# Fitting an antibody to a biotin carboxyl carrier protein

How can an antibody grip a surface where acidic side chains lie among exposed hydrophobic ones? Covering the greasy patches risks burying charges without partners. That was the problem posed by this site on the biotin carboxyl carrier protein subunit of Butyrivibrio acetyl-CoA carboxylase.

Target: MNSLKEYGDLFLKLNLSELSIQEGDFSLVLKKSDSDQVKRAVAPAQTHPDPEAEEAPEVPETTGTAVKAPLLGIFEELTGDRIPIKEGDHVKKGDVLCTIEAMKMLNEVVATAEGTVVKICANPGDLVEYNQELFIIE

Starting antibody Fv: VH: EVQLEESGGGLVTPGGSLRLSCAASGYTISEHSMSWVRQTPEKRLEWVAFIRSRSSSASYPDTVKGRFTISRDDAKNTLYLQMSSLQSEDTAMYYCTRVFRGGMDYWGRGTTLTVSS VL: QAVVTQESALTTSPGETVTLTCRSSTGAITDGHIVNWVQEKPDHLFTGLIGAMGKRLAGVPVRFSGSLIGGKAALTITGAQTEDEAIYFCALYSQSRTVFGGGTKLTVL

In silico complex, binder last:
Amino acid sequence: MNSLKEYGDLFLKLNLSELSIQEGDFSLVLKKSDSDQVKRAVAPAQTHPDPEAEEAPEVPETTGTAVKAPLLGIFEELTGDRIPIKEGDHVKKGDVLCTIEAMKMLNEVVATAEGTVVKICANPGDLVEYNQELFIIE
Amino acid sequence: EVQLEESGGGLVTPGGSLRLSCAASGYTISEHSMSWVRQTPEKRLEWVAFIRSRSSSASYPDTVKGRFTISRDDAKNTLYLQMSSLQSEDTAMYYCTRVFRGGMDYWGRGTTLTVSS
Amino acid sequence: QAVVTQESALTTSPGETVTLTCRSSTGAITDGHIVNWVQEKPDHLFTGLIGAMGKRLAGVPVRFSGSLIGGKAALTITGAQTEDEAIYFCALYSQSRTVFGGGTKLTVL
């Protein structure tokens, strides 16, 4: 019934830390993360869980930023007048990288950081899950 | 032309182990997600393993989790299902499938596993 | 854990339109779900027909279509042909799991 944008807008408008939707077998979970912590390149660990490896935001980092699927759907390349993103392309924060077809809508996925796309983790036509890594930006 | 060919089925006793193979041709196996599906003697279809494209990320139903392992060898373009602790309920025809756009677009002809005391 | 239910058998005639349905025990199937359809012909010949969002997979004749009707997933064969006599399975994808229905035997007389 509602699009990802509508759920996302509600999540932000109400300043929620988590939104969980279960509609039949559809499941969507939105959590407030430190995804916009670019200016805090090394986020301090939040330690509700005992293992620190989960939050290991290393100060000198060897890993790029992962752009993750916001919902379950079919991964598609950009089409029309937009050229598909390739490994090696430079992107700016907010650039559209791909779409996910879900609930009969095309849902845009945007870069969360500026940098070079060093890995594309899915192929067009793949079914991708919530929080699945799609791109690695360094 | 995409083709999938399963092999490695046979007769095992309960508690035994067996590895199924699925040779793929007509496409590169790492570029698509793949699954194993079995058809029981009662003609029911059951999903038993799934592996994502471009990764080793896999999932299983509770009925086989911990006993079955899906993997692939990209150099041989071959998908595997390693099965252990086999029980009579695992008796079935096993199919490998290619997954594309949320569907199982290509299937092999299957290989038979019989678990019998 | 969902139970997926299909008609056990349906009969149609060449040229007729027939609709097979697929329902979930957990509630209505909506366009937020992933449902696919598979055809089994003799001797264990399986072919995918419909993928996500009701879309035909490559090479599938246009007479096959997937849709949602009244909270059920539906496979419609418009202008059934004798070679469509087969068993049809729906599969519901949810929470990293696929659950198959029991299959519908379609007879074309």

Every structure and binding effect here was predicted by computer, not measured. Antibody residues carry HC (heavy chain) or LC (light chain), unlabelled residues belong to the target, and numbering runs sequentially along each chain. Each trial was compared with the parent, the best design up to that point.

## 1. HC G102→S + LC Y93→G

HC G102, in CDR-H3, grazed I74 and G125. LC Y93, in CDR-L3, lay against L72, L127 and E129 and hydrogen-bonded to E129.

The modelled interface deteriorated sharply, and no reliable pose emerged. Losing the ring, crowding the glycine's position, or both could have been responsible.

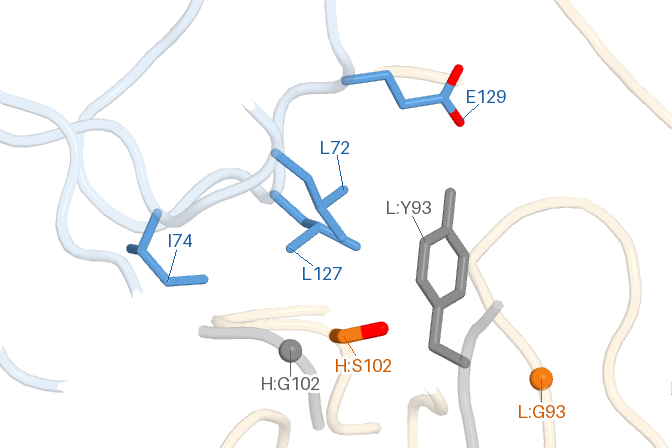
LC Y93→G and HC G102→S near L72, I74, L127 and E129, with old side chains gray, new ones orange and target residues blue. The close-ups each come from a single predicted structure, whose polar contacts are dashed; the text counts only contacts that most of the models share.

## 2. HC S53→P + HC F100→W + LC T26→H

HC S53, in CDR-H2, hydrogen-bonded to D126, and HC F100, in CDR-H3, rested on G125. LC T26 made no lasting contact.

This variant was predicted to bind much more weakly. The tryptophan still covered G125, but proline could not donate the hydrogen bond. The pose shifted, and neighbouring HC R54 lost its salt bridge to E87, suggesting a disturbed CDR-H2.

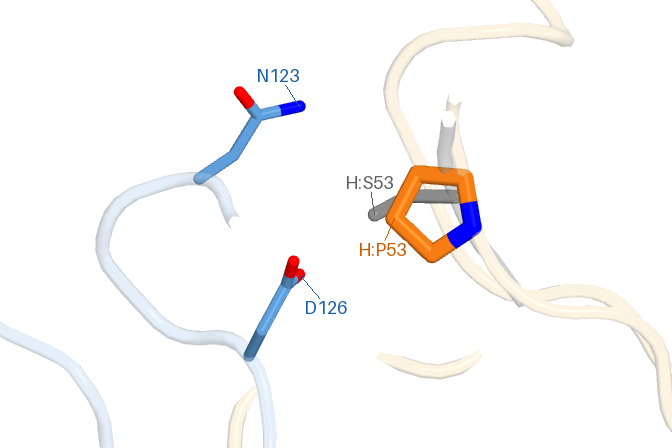
HC S53→P beside N123 and D126, with the parent laid onto the new pose.

## 3. HC S53→A + HC F100→G + HC G102→A

HC S53 bonded to D126, HC F100 covered G125, and HC G102 brushed I74 and G125.

The swaps were predicted to diminish binding greatly, leaving no dependable pose. A hydroxyl and a ring disappeared while a glycine gained bulk, so the cause could not be assigned.

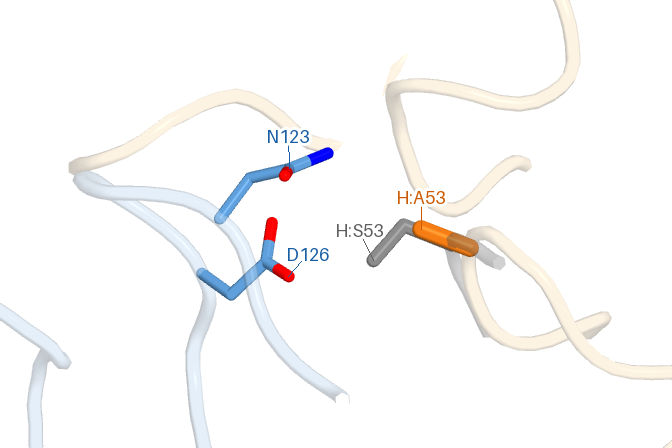
HC S53→A near N123 and D126, with the variant laid onto the parent's pose.

## 4. HC R54→N + LC G32→N + LC Y93→K

HC R54 paired with E87, hydrogen-bonded to N123 and the I120 backbone, and lay along A122 and N123. LC G32, in CDR-L1, skimmed M103, while LC Y93 spanned L72, L127 and E129.

The modelled interface deteriorated badly. In a shifted pose, HC N54 hardly reached I120 and N123, and LC K93 kept only L127, forming no salt bridge with E129. Both replacements probably sacrificed useful reach or shape.

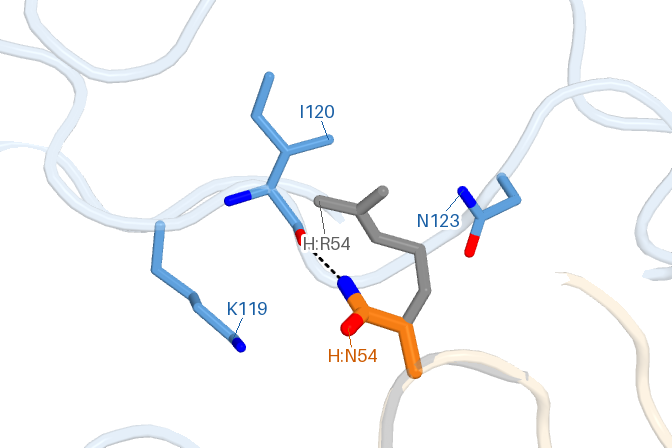
HC R54→N near K119, I120 and N123, with the parent laid onto the new pose.

## 5. HC M104→F + LC G32→A

HC M104, in CDR-H3, had no steady contact with the target, and LC G32 only skimmed M103.

The pair was predicted to boost binding, and this design became the parent. HC F104 stayed off the target, while LC A32 lightly touched L72 and M103. These contacts explained little, though either swap might have steadied its loop.

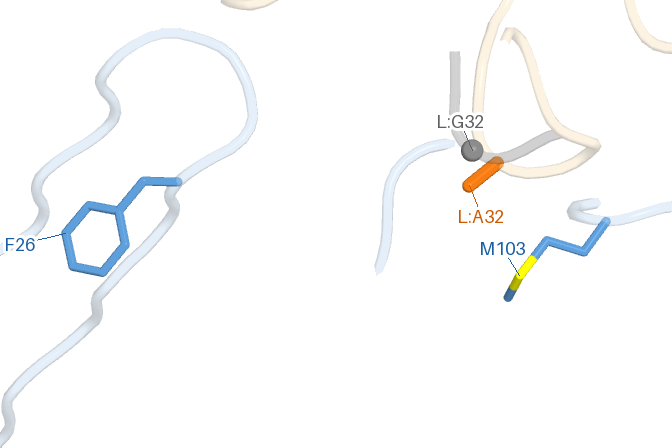
LC G32→A near F26 and M103.

## 6. LC D31→E + LC I34→G

Both positions lay in CDR-L1, with LC D31 against M103 and LC I34 against L72 and L127.

Predicted binding diminished. The glutamate added a hydrogen bond to the M103 backbone, but the glycine scarcely reached L72, and the pose shifted. The lost hydrophobic cover may have outweighed the new bond.

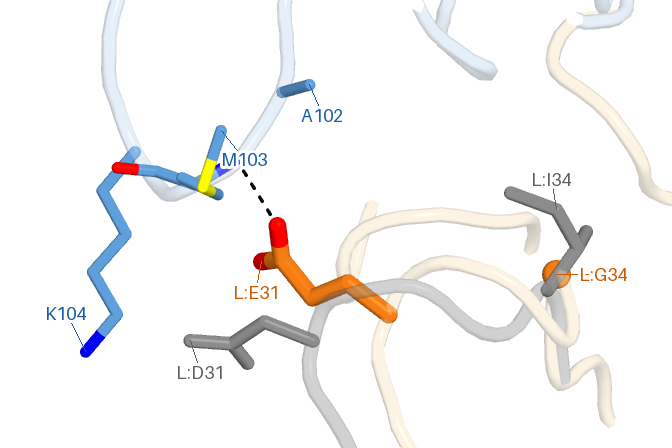
LC D31→E and LC I34→G near A102, M103 and K104, with the parent laid onto the new pose.

## 7. HC R54→N + HC R101→G

HC R54 engaged E87, I120, A122 and N123. HC R101, in CDR-H3, formed salt bridges with E76 and E101 and a backbone-to-backbone hydrogen bond with G125.

The variant was predicted to bind more weakly. The asparagine bonded to N123 and the glycine kept the backbone bond, but the arginines' salt bridges were gone, a likely cost on this acidic surface.

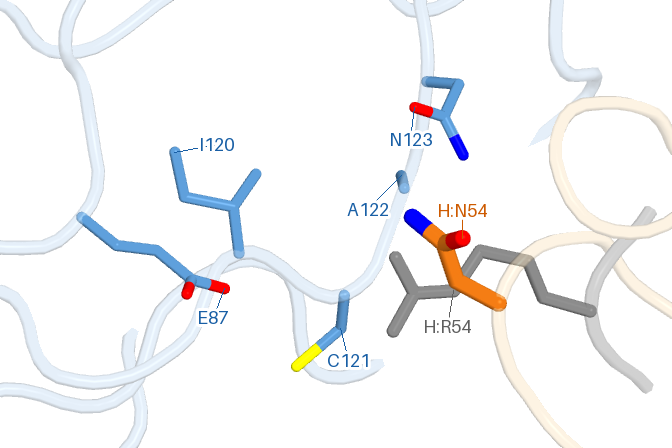
HC R54→N with E87, I120, C121, A122 and N123.

## 8. LC G27→K + LC Y93→G

LC G27, in CDR-L1, stood clear of the target, whereas LC Y93 touched L72, L127 and E129.

Here the modelled interface deteriorated severely. Neither new residue held a contact, and the pose moved, although LC S94 picked up a hydrogen bond to E129. The missing tyrosine was the likelier cause.

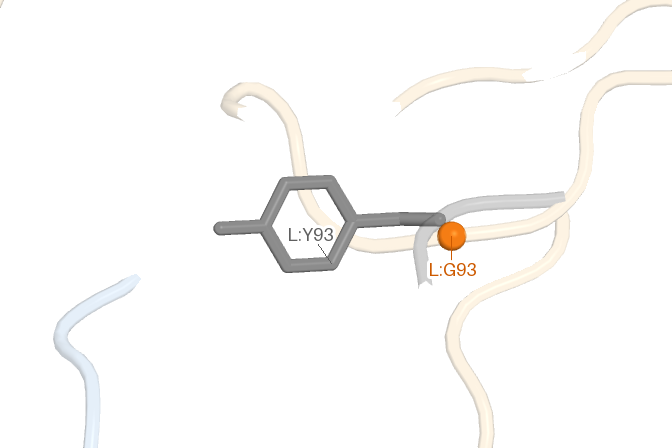
LC Y93→G, with the parent laid onto the new pose and no target residue close enough to draw.

## 9. HC F100→Y + LC G27→V + LC Y93→L

HC F100 sat on G125, LC G27 had no partner, and LC Y93 combined packing with its bond to E129.

Weaker binding was predicted. HC Y100 stayed on G125 and LC V27 remained unengaged. The leucine kept L127 but lost L72 and E129, suggesting that hydrophobicity alone could not replace the tyrosine's ring and hydroxyl.

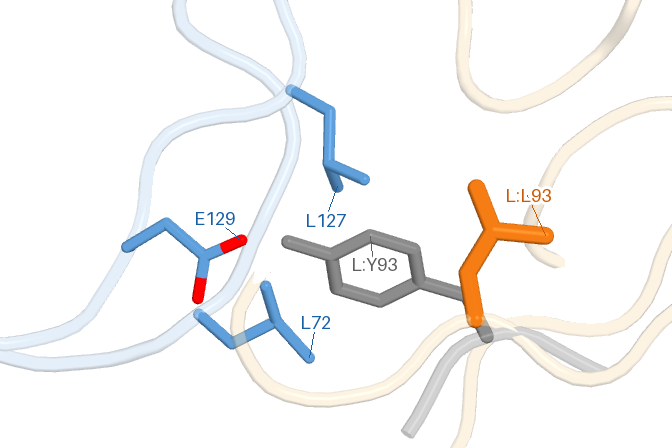
LC Y93→L with L72, L127 and E129.

## 10. HC E31→S + LC M53→D

HC E31, in CDR-H1, bonded to N123 through its backbone. LC M53, in CDR-L2, leaned on E101 and A102.

The modelled interface was essentially unchanged, and the parent was retained. Serine preserved the backbone bond. The aspartate met K104 but also approached E101, so attraction and repulsion may have cancelled.

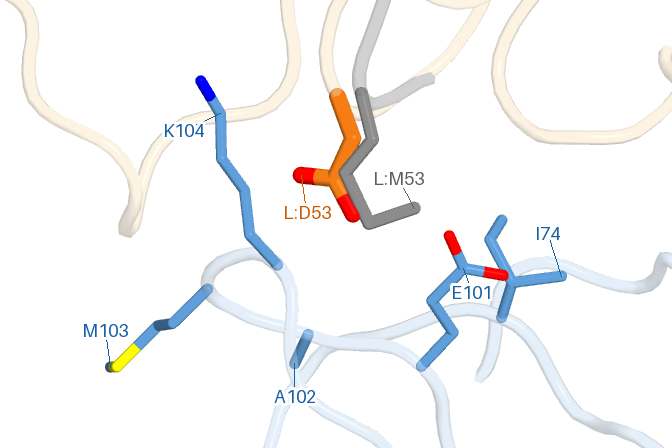
LC M53→D among I74, E101, A102, M103 and K104.

## 11. HC I29→F + LC T98→W

Neither HC I29, in CDR-H1, nor LC T98, in CDR-L3, touched the target consistently.

The design was predicted to bind more tightly and became the parent. The tryptophan reached L127, while the phenylalanine made no contact. As the pose shifted, HC S53 gained a hydrogen bond to N123 and HC R54 met C121. Covering the leucine plausibly helped, though neither swap was tested alone.

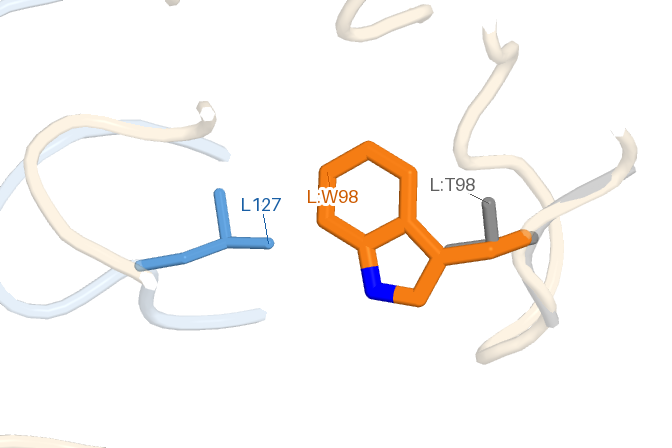
LC T98→W beside L127, with the parent laid onto the new pose.

## 12. HC G102→L + LC S96→Y

HC G102 just brushed I74, and LC S96, in CDR-L3, hydrogen-bonded to E129.

Predicted binding fell steeply, and no trustworthy pose was found. Both swaps added considerable bulk where there may have been little room.

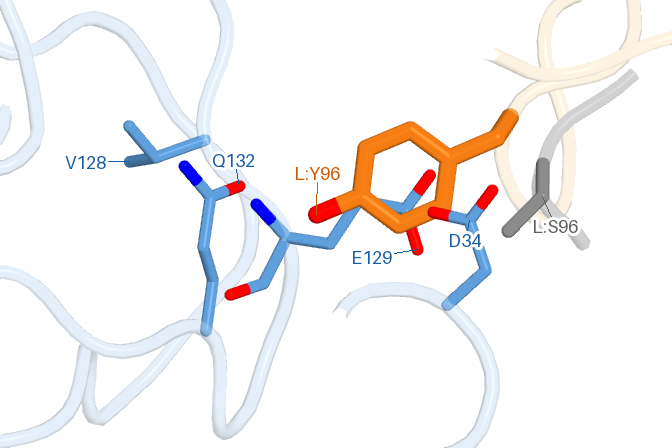
LC S96→Y near D34, V128, E129 and Q132, with the variant laid onto the parent's pose.

## 13. HC S33→H + HC S57→Q + HC F100→Q

HC S33, in CDR-H1, grazed D126, HC S57 in CDR-H2 was unengaged, and HC F100 covered G125.

The modelled interface deteriorated greatly. The histidine met D126 and bonded to the L127 backbone, but HC S53 lost its bond to D126 in the shifted pose. HC Q100 only brushed P124 and G125, perhaps because a flexible amide covers glycine less well than a flat ring.

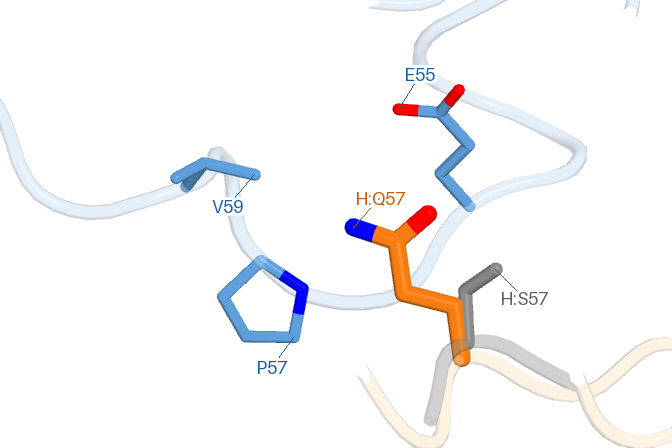
HC S57→Q near E55, P57 and V59, with the parent laid onto the new pose.

## 14. HC S56→Q + HC F100→Y + LC I34→H

HC S56, in CDR-H2, had no steady partner. HC F100 lay on G125, and LC I34 on L72 and L127.

Together these were predicted to diminish binding. The tyrosine kept G125, and the histidine extended its contacts to G73 and I74, but the pose moved and HC R54 slipped off C121 and A122. A polar ring may have suited the leucines less well than isoleucine did.

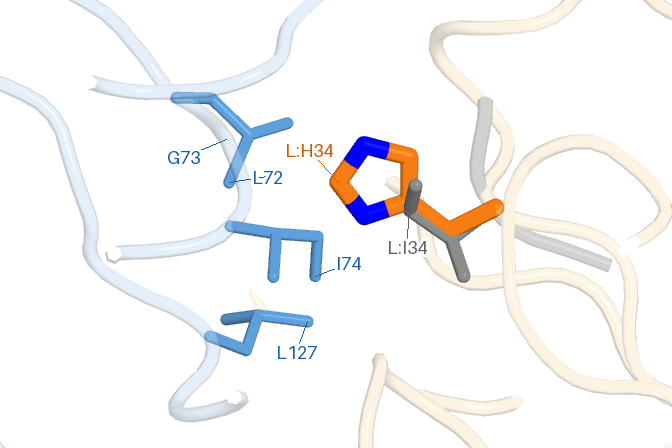
LC I34→H with L72, G73, I74 and L127, the parent laid onto the new pose.

## 15. HC R52→Y + HC S59→N + HC G102→P

In CDR-H2, HC R52 paired with E129 and hydrogen-bonded to Q132 and the L127 backbone, while HC S59 was unengaged. HC G102 grazed I74.

Much weaker binding was predicted. The tyrosine kept the hydrogen bonds but not the salt bridge. Proline pressed on I74 and L127, and in the shifted pose HC S53 lost its bond to D126 and LC I34 left L72. Lost charge and crowding were both plausible causes.

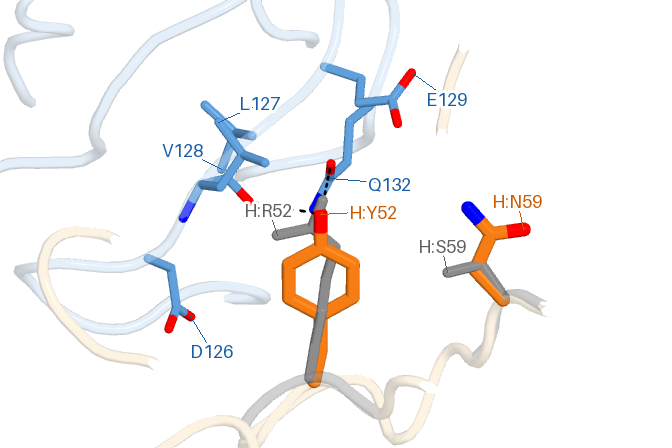
HC R52→Y and HC S59→N near D126, L127, V128, E129 and Q132, with the parent laid onto the new pose.

## 16. HC S55→T + HC F100→Y + LC M53→D

HC S55, in CDR-H2, scarcely touched C121. HC F100 rested on G125, and LC M53 on E101 and A102.

The modelled interface improved, and these swaps were kept. Threonine settled against C121, tyrosine stayed on G125, and aspartate met K104 while remaining near the like-charged E101. In the shifted pose, HC R101 traded packing on G125 for I74. The other swaps had appeared earlier without a gain, so threonine's extra methyl was a plausible but unproven contributor.

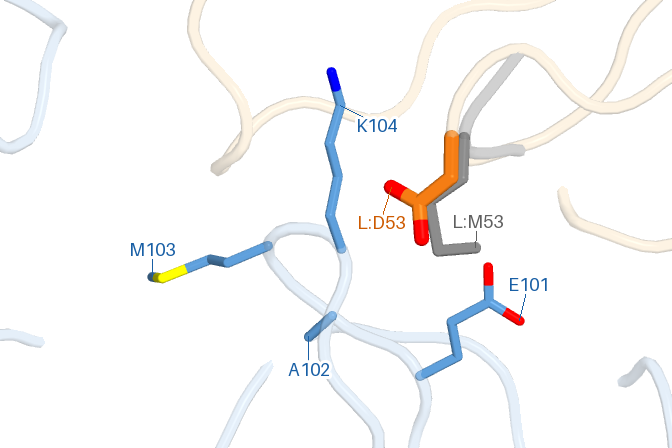
LC M53→D with E101, A102, M103 and K104, the parent laid onto the new pose.

## What the target wants from a binder

The best design came from trial 16 and carried HC I29→F + HC S55→T + HC F100→Y + HC M104→F + LC G32→A + LC M53→D + LC T98→W. It was predicted, with a confident pose, to bind far more tightly than the starting antibody.

Final design: VH: EVQLEESGGGLVTPGGSLRLSCAASGYTFSEHSMSWVRQTPEKRLEWVAFIRSRTSSASYPDTVKGRFTISRDDAKNTLYLQMSSLQSEDTAMYYCTRVYRGGFDYWGRGTTLTVSS VL: QAVVTQESALTTSPGETVTLTCRSSTGAITDAHIVNWVQEKPDHLFTGLIGADGKRLAGVPVRFSGSLIGGKAALTITGAQTEDEAIYFCALYSQSRWVFGGGTKLTVL

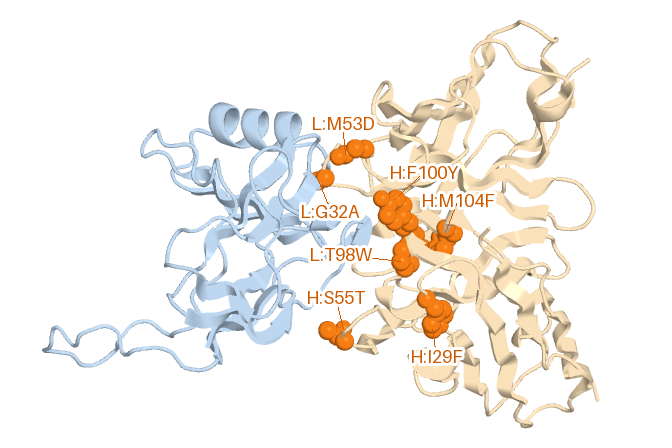
The whole final complex, with the target pale blue, the antibody pale orange and side chains that differ from the start as orange spheres.

Because swaps always came in groups, lessons about single positions remained inferences. The predictions favored long, positive side chains facing the acids: HC R54 toward E87, HC R101 toward E76 and E101, and LC K55 toward E101. HC R52 added hydrogen bonds to Q132 and the L127 backbone.

Over L72 and L127, they favored hydrophobic cover from LC I34, LC Y93 and LC W98, with the tyrosine's hydroxyl also serving E129. Phenylalanine or tyrosine at HC 100 suited G125. Small hydroxyl-bearing residues fitted elsewhere, with HC S53 at N123 and D126, HC T55 at C121, and LC S96 at E129.

The predictions argued against removing the arginines at HC 52, 54 and 101, replacing LC Y93, LC I34 or HC S53, or putting a side chain on HC G102. New contacts were a poor bargain when established ones were lost along with them.